# Side-chain requirements of a minibinder against an Alistipes DUF4406 protein

A surface that mixes hydrophobic and charged groups sets a binder two tasks: to cover the nonpolar side chains closely, and to leave the polar ones with a partner or access to water. The site studied here, on a DUF4406 domain-containing protein from Alistipes, posed both across its helices and neighbouring loops.

Target sequence: MDVYISGKISGKTQQEAEADFGKYAEIIQAAGHTPVNPMKNGLPFDAPWEDHMERDLEMLRASDAICLLPDWVESYGAKIELHQALEIRMPVLNDSNLRLYLEQANHQGVQQEDSRSKILRNIERSYQMQQRTIKDPSQKHNL

The starting binder had 63 residues, forming two helices and a C-terminal loop.

Starting sequence: PEDDRRELAEAFKLLLKLLFYLQNNDDSDDDFADFQEFFRRTFSRLLKRFLRIEEKKKYKYRR

The two are predicted to dock like this:
């Protein structure tokens, strides 16, 4: 299972941010799953905020779950990521439930069969929600 | 100002705990799935509204 790590980066040195995110990456990897770490998104640390955000959201949308670091509330970017996760029905985890959730997924074998299906399902549901908001095709003018 | 942000942060943490509870009962039938969907959409809408307020002050924030 691919687990995206979301938390505060601003106001931290590169070394501090790498350590904070790396701690959770180690937990995910030790549980037999794949960490998706925005500190390794392929961009220079000092790249524009918008470039980081765009790349990180791509990585998030390709993941199976989001894991919130304790400081996520202090981060504008992490709130955007949580909002995206809620929109695509991604499971939301934090430090208190991460290990248990990953153990249950291993026991059920979900990561192997469902990851591609989850991505496609999330895209389809997001499209259906947009259709519902944009237009009502059953509009009737009679009366 | 900072007290209001702290209260909002605590509110979001509580909403997150409830969301986690609902996720742990994901094997339920239609009625529970409908409630989970309603809660998720409501939480998403509240978060989006809060983000819009922060966006109006975006030169004061960083990721």
């Amino acid at each position: 299972m691919d687990v995206y790590i979301s938390g505060k980066i601003s106001g931290k040195t590169q070394q501090e941010a790498e350590a904070d995110f790396g701690k959770y990456a180690e937990i995910i990897q030790a549980a037999g799953h794949t960490p998706v770490n925005p500190m390794k998104n392929g961009l220079p640390f000092d790249a524009p905020w918008e470039d980081h955000m765009e790349r990180d959201l791509e990585m998030l949308r390709a993941s199976d779950a989001i894991c919130l670091l304790p400081d996520w509330v202090e981060s504008y970017g992490a709130k955007i990521e949580l909002h995206q996760a809620l929109e695509i029905r991604m499971p939301v985890l934090n430090d208190s439930n991460l290990r248990l959730y990953l153990e249950q997924a291993n026991h059920q074998g979900v990561q192997q069969e469902d990851s591609r299906s989850k991505i496609l399902r999330n895209i389809e549901r997001s499209y259906q929600m947009q259709q519902r908001t944009i237009k009502d095709p059953s509009q009737k003018h009679n009366l | 100002p900072e007290d209001d942000r702290r209260e909002l942060a605590e509110a979001f943490k509580l909403l997150l705990k409830l969301l986690f509870y609902l996720q742990n009962n994901d094997d339920s039938d239609d009625d529970f799935a409908d409630f989970q969907e309603f809660f998720r959409r409501t939480f998403s809408r509240l978060l989006k509204r809060f983000l819009r307020i922060e966006e109006k002050k975006k030169y004061k924030y960083r990721r």

Binder helix 1 lay against target Trp72, Val73 and Val92, helix 2 followed the target from Tyr76 to Arg89, and the tail reached target Ile9, Ser10 and Asp56. Every swap was made in the working design, meaning the best binder so far. All structures and binding outcomes were computed, and none was measured in the laboratory.

## 1. R63V

The R63V variant had a predicted affinity similar to that of the starting design. Binder Arg63 had formed salt bridges with target Asp56 and Glu81, touched Ile9 and shared a backbone hydrogen bond with Ser10. Valine kept no persistent contact, suggesting that these terminal interactions contributed little net binding. The swap was not retained.

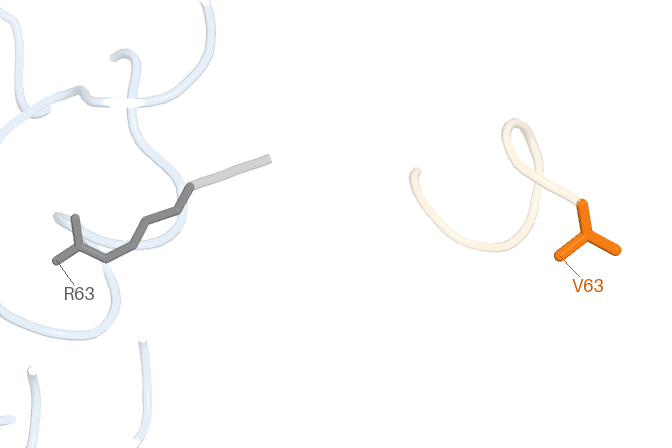
R63V, with the old binder laid onto the new pose, the old side chain gray and the new one orange; target residues, blue in close-ups, are too distant to appear. Dashes in these pictures mark polar contacts in a single prediction; the discussion ignores those that don't recur across predictions.

## 2. R40K

The R40K swap was predicted to weaken binding relative to the working design. Binder Arg40, in helix 2, had rested against target Leu86 and Arg89 and hydrogen-bonded to the backbone of Met90. The variant could not be placed reliably. Since lysine preserves the charge, arginine's reach and broader hydrogen-bonding group probably mattered.

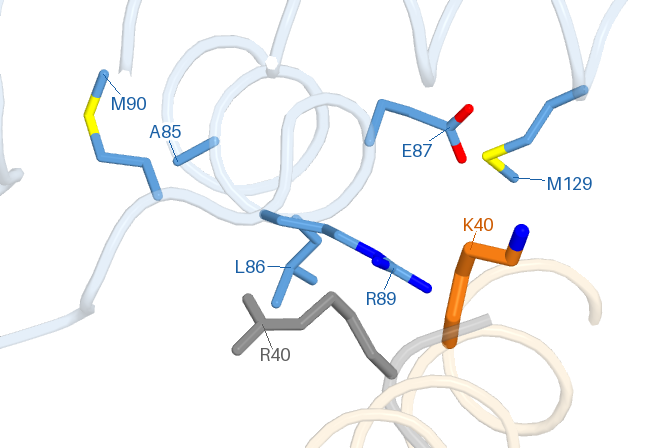
R40K laid onto the earlier design's pose, with target residues including Leu86, Arg89 and Met90.

## 3. E7A and K13E

Against the target, the variant carrying E7A and K13E in helix 1 was predicted to outperform the working design. Binder position 7 made no lasting contact before or after. Binder Lys13 had touched target Val73, whereas Glu13 did not, and binder Phe12 took up contact with that valine. Several contacts elsewhere were lost, so the interface offered no clear explanation. Neither swap could be credited alone, and both were carried forward.

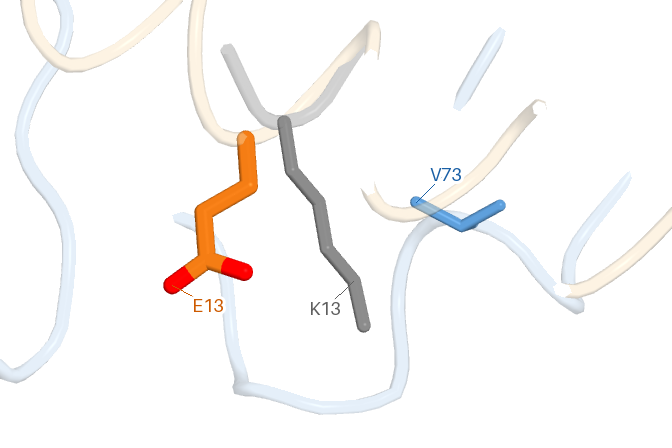
K13E beside target Val73.

## 4. L47F

The L47F swap seemed to hurt predicted binding severely. Binder Leu47, in helix 2, had nestled among target Lys79, Leu82 and His83. No dependable arrangement emerged with phenylalanine, whose larger, rigid ring may not have fitted that space.

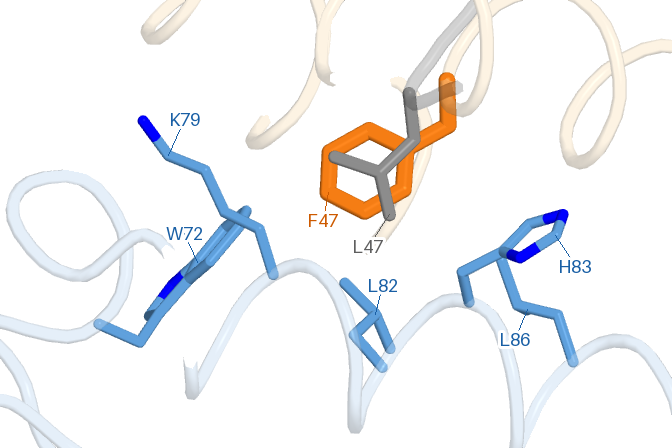
L47F among target Trp72, Lys79, Leu82, His83 and Leu86.

## 5. E54D

The E54D variant had lower predicted affinity than the working design. Binder Glu54, in helix 2, had lain against target Tyr76 and Lys79, forming a salt bridge with the lysine. The variant's position was uncertain, but aspartate, one methylene shorter, plausibly held the same charge too far from its partner.

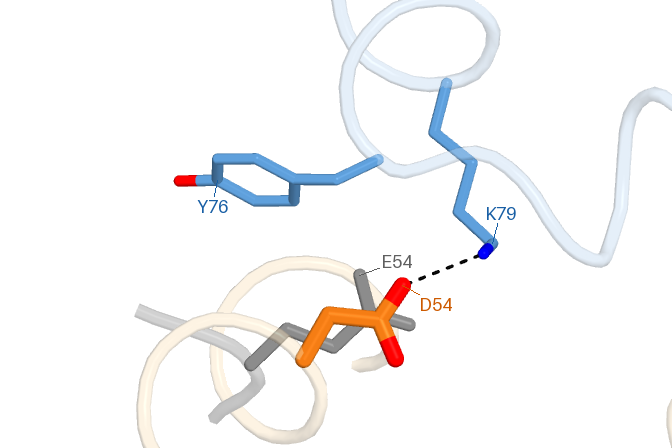
E54D with target Tyr76 and Lys79.

## 6. L51W

With L51W, computed binding was greatly weakened relative to the working design. Binder Leu51, a helical turn beyond Leu47, had fitted against target Tyr76, Lys79 and Ile80. The tryptophan variant yielded no trustworthy complex, perhaps because the bulky indole kept the helices apart.

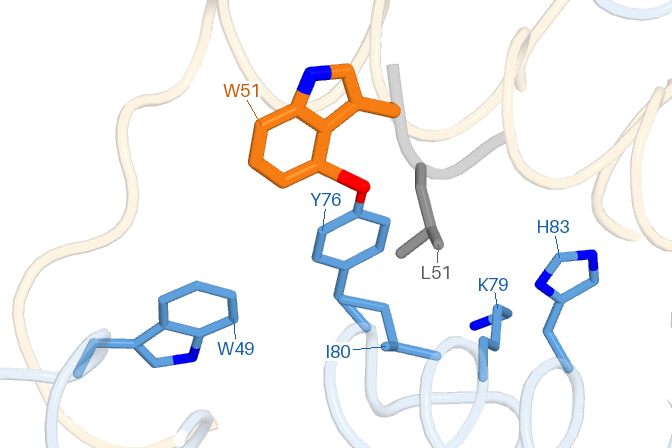
L51W among target Trp49, Tyr76, Lys79, Ile80 and His83.

## 7. L19F

Against the target, the L19F variant was expected to perform worse than the working design. Binder Leu19, in helix 1, had made a hydrophobic contact with target Val92. The variant's binding geometry was unresolved. As both side chains are nonpolar, size or shape was the likelier cause.

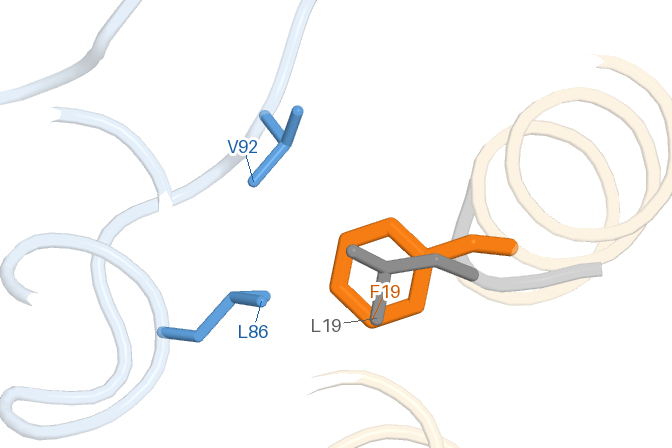
L19F near target Leu86 and Val92.

## 8. D30G and L47F

Together, D30G and L47F appeared to do great harm to predicted binding. Binder Asp30, early in helix 2, had no regular target partner, whereas Leu47 had met target Lys79, Leu82 and His83. No reliable complex emerged. Glycine can destabilize a helix, but the earlier result for L47F alone was enough to account for the loss.

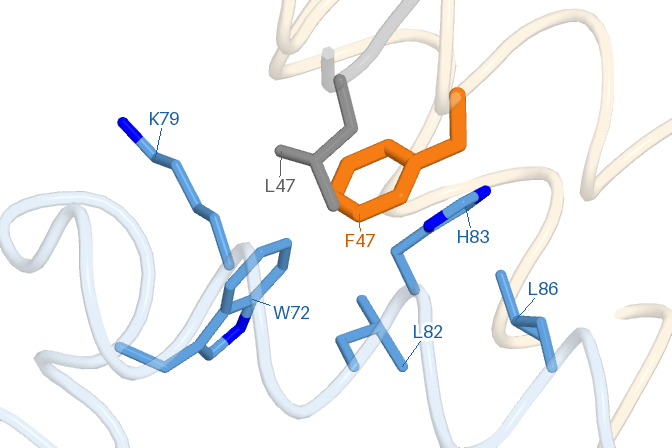
L47F with target Trp72, Lys79, Leu82, His83 and Leu86.

## 9. R63I

Predicted affinity for the R63I variant was similar to that of the working design. The binder shifted, and its last residue gave up the salt bridges to target Asp56 and Glu81 and the backbone bonds to Ile9 and Ser10. As with valine, the loss was tolerated, possibly because ordering and desolvating a charged tail costs about as much as its contacts return. Arg63 stayed.

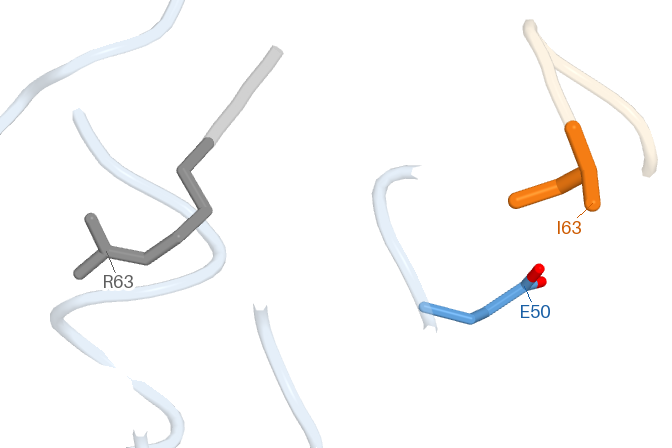
R63I, with the old binder laid onto the new pose and target Glu50 drawn.

## 10. E55G

The E55G swap left computed binding essentially unchanged. At binder position 55, in helix 2, both glutamate and glycine only grazed target Tyr76, suggesting a minor role for the side chain. The binder moved and its Leu51 backbone gained a hydrogen bond to that tyrosine, without evident benefit. The swap was set aside.

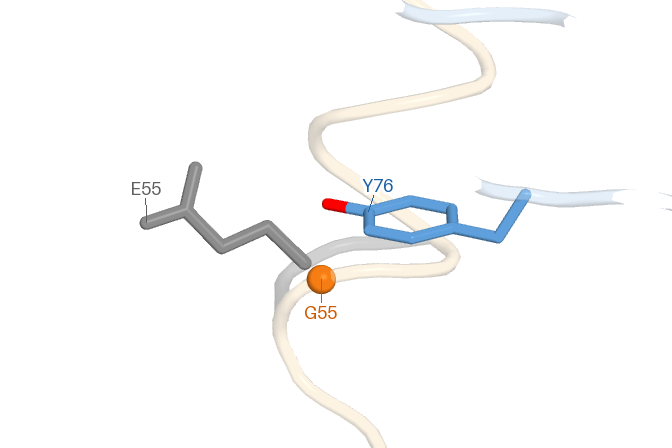
E55G beside target Tyr76.

## 11. D29W and L47D

The variant combining D29W and L47D was predicted to perform far worse than the working design. Binder Asp29, in helix 2, had made no sustained target contact, and the variant could not be positioned with confidence. Replacing binder Leu47 with a carboxylate beside target Leu82 probably sacrificed hydrophobic packing and imposed a desolvation cost, although neither swap was tested alone.

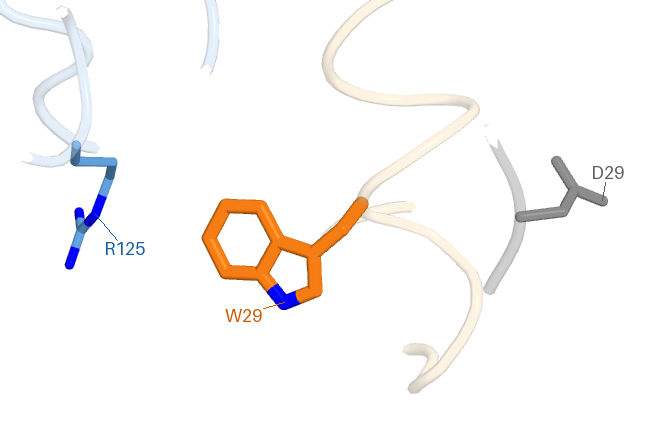
D29W laid onto the earlier design's pose, near target Arg125.

## 12. R62Q

The R62Q swap seemed to help predicted binding. In the binder's tail, Arg62 had contacted target Ile9, Phe45 and His52, with hydrogen bonds to the backbones of Ser10 and Phe45. Glutamine instead leaned on target Ser10 and shared a backbone hydrogen bond with Gly77. Binder Lys60 also reached target Trp49 and Tyr76, and binder Arg63 hydrogen-bonded to target His52. A smaller, neutral residue may have let this basic tail settle more favorably. R62Q joined the working design.

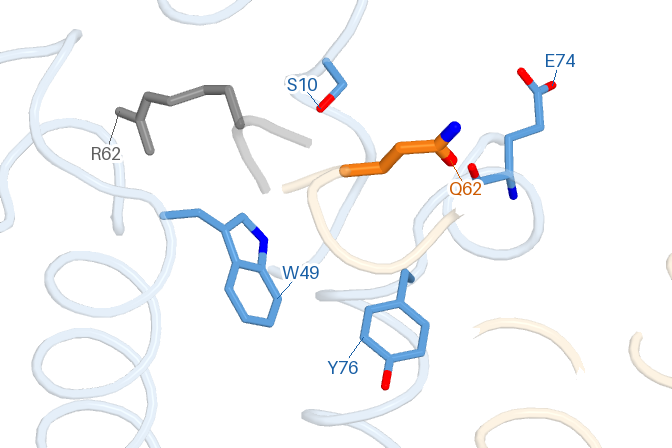
R62Q, with the old binder laid onto the new pose, near target Ser10, Trp49, Glu74 and Tyr76.

## 13. L19V

The L19V variant had much lower predicted affinity than the working design. Binder position 19 lost its contact with target Val92, and binder Leu16 parted from target Leu68 and Trp72. Valine is shorter than leucine and less suited to helices. Taken with L19F, this suggested a need for leucine's particular shape.

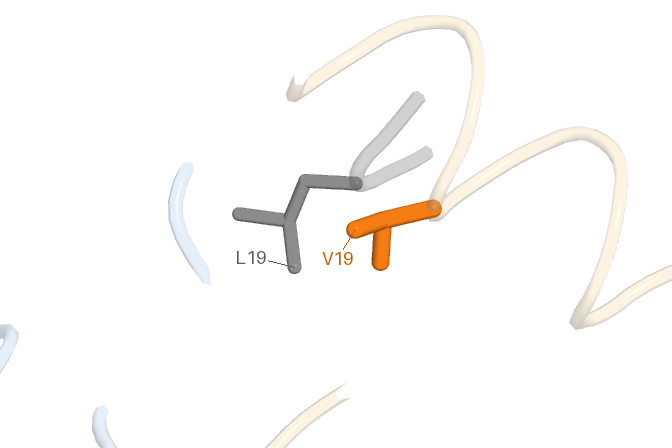
L19V, with the old binder laid onto the new pose and no target residue near enough to draw.

## 14. A9K

With A9K, computed binding was greatly improved relative to the working design. Binder Ala9, in helix 1, had only brushed target Val73; lysine lay against it and hydrogen-bonded to the backbone of target Pro70. Its long hydrocarbon stem and terminal amine apparently suited a nonpolar patch bordered by a carbonyl.

The binder also shifted: its Arg5 met target Val73 and its Leu8 met Trp72, while its Leu16 left target Leu68 and Trp72 and its Leu19 left Val92. A9K was carried forward.

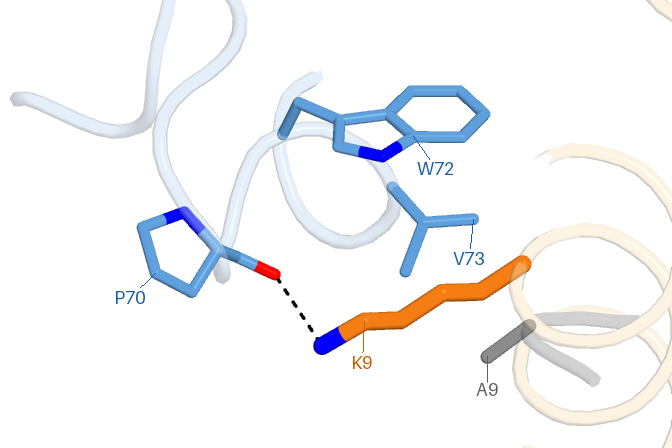
A9K with target Pro70, Trp72 and Val73.

## 15. F50Y

Against the target, the F50Y variant was expected to fare far worse than the working design. Either ring at this helix 2 position contacted target Lys79, so local contacts did not explain the loss. The binder moved, however, losing the new contacts of its Arg5 and Leu8 and restoring the older ones of Leu16 and Leu19. The added hydroxyl may have disfavored the arrangement reached with A9K.

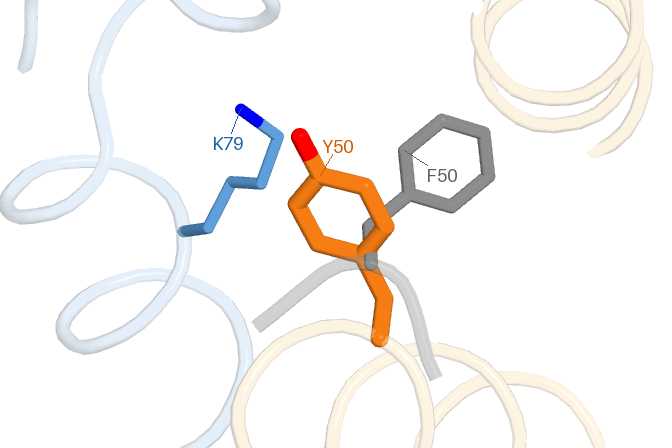
F50Y beside target Lys79.

## 16. S44A

The S44A swap appeared to hurt modelled binding badly. Binder Ser44, in helix 2, had hydrogen-bonded to target Glu87, whereas alanine touched target Leu86. Helix 1 again reverted toward its older contacts. A small hydrophobic contact seemingly could not replace a hydroxyl that helped to orient the binder.

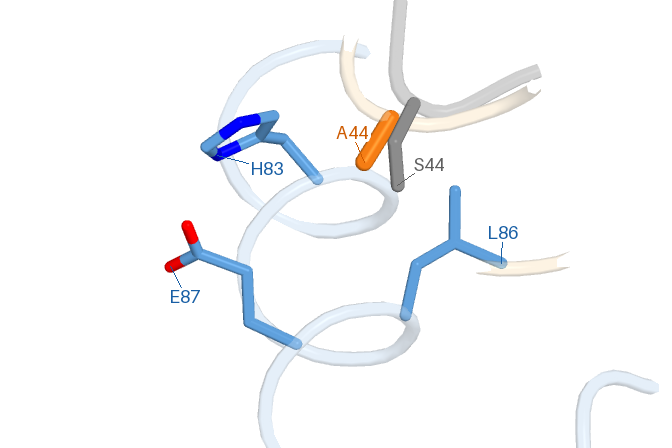
S44A with target His83, Leu86 and Glu87.

## 17. N24D

Predicted affinity for the N24D variant was far below that of the working design. Binder Asn24, in helix 1, had hydrogen-bonded to target Gln104, but aspartate found no stable partner. The binder shifted, separating its Arg5 from target Val73 and its Leu8 from Trp72. As the two residues are similar in size, the lost hydrogen-bond donor or added charge was probably responsible.

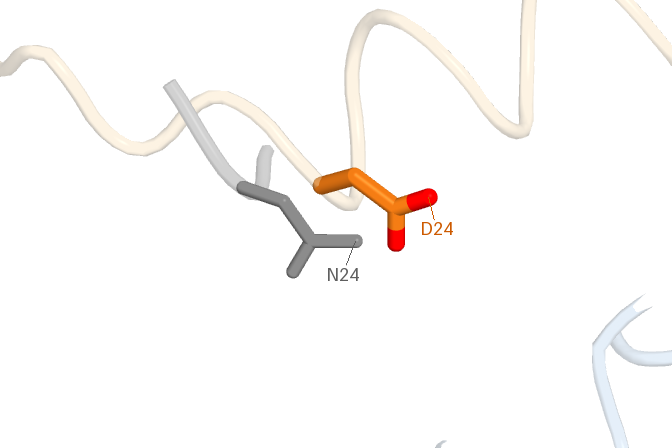
N24D, with the old binder laid onto the new pose and no target residue within drawing range.

## What the predictions favored

The best design carried E7A, A9K, K13E and R62Q. Its interface was modelled with confidence, and it was predicted to bind far better than the starting design.

Final sequence: PEDDRRALKEAFELLLKLLFYLQNNDDSDDDFADFQEFFRRTFSRLLKRFLRIEEKKKYKYQR

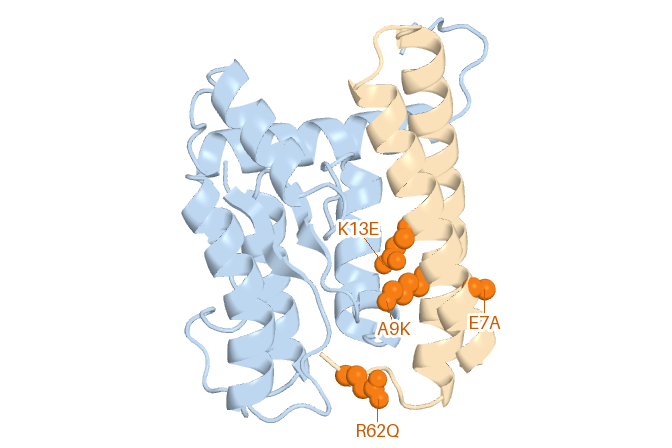
The final complex, with the target pale blue, the binder pale orange and side chains that differ from the start as orange spheres.

On binder helix 1, the predictions favored lysine at position 9, reaching target Pro70 and Val73, and a neutral amide at 24, facing target Gln104. Binder Phe12, Leu16 and Phe20 supplied hydrophobic contacts between these points, but were never varied. Leucine was preferred to phenylalanine or valine at 19, although it no longer contacted the target in the final complex. In the tail, glutamine was favored over arginine at 62, while Arg63 was replaceable when tested before R62Q.

On binder helix 2, the predictions favored leucines at 47 and 51 against the target helix bearing Lys79, supported by arginine at 40, a small hydroxyl at 44, phenylalanine at 50 and the full reach of glutamate at 54. They argued against aromatic bulk at either leucine, and against seemingly conservative swaps that shortened a charged side chain, removed a hydrogen-bond donor or added a hydroxyl at these supporting positions.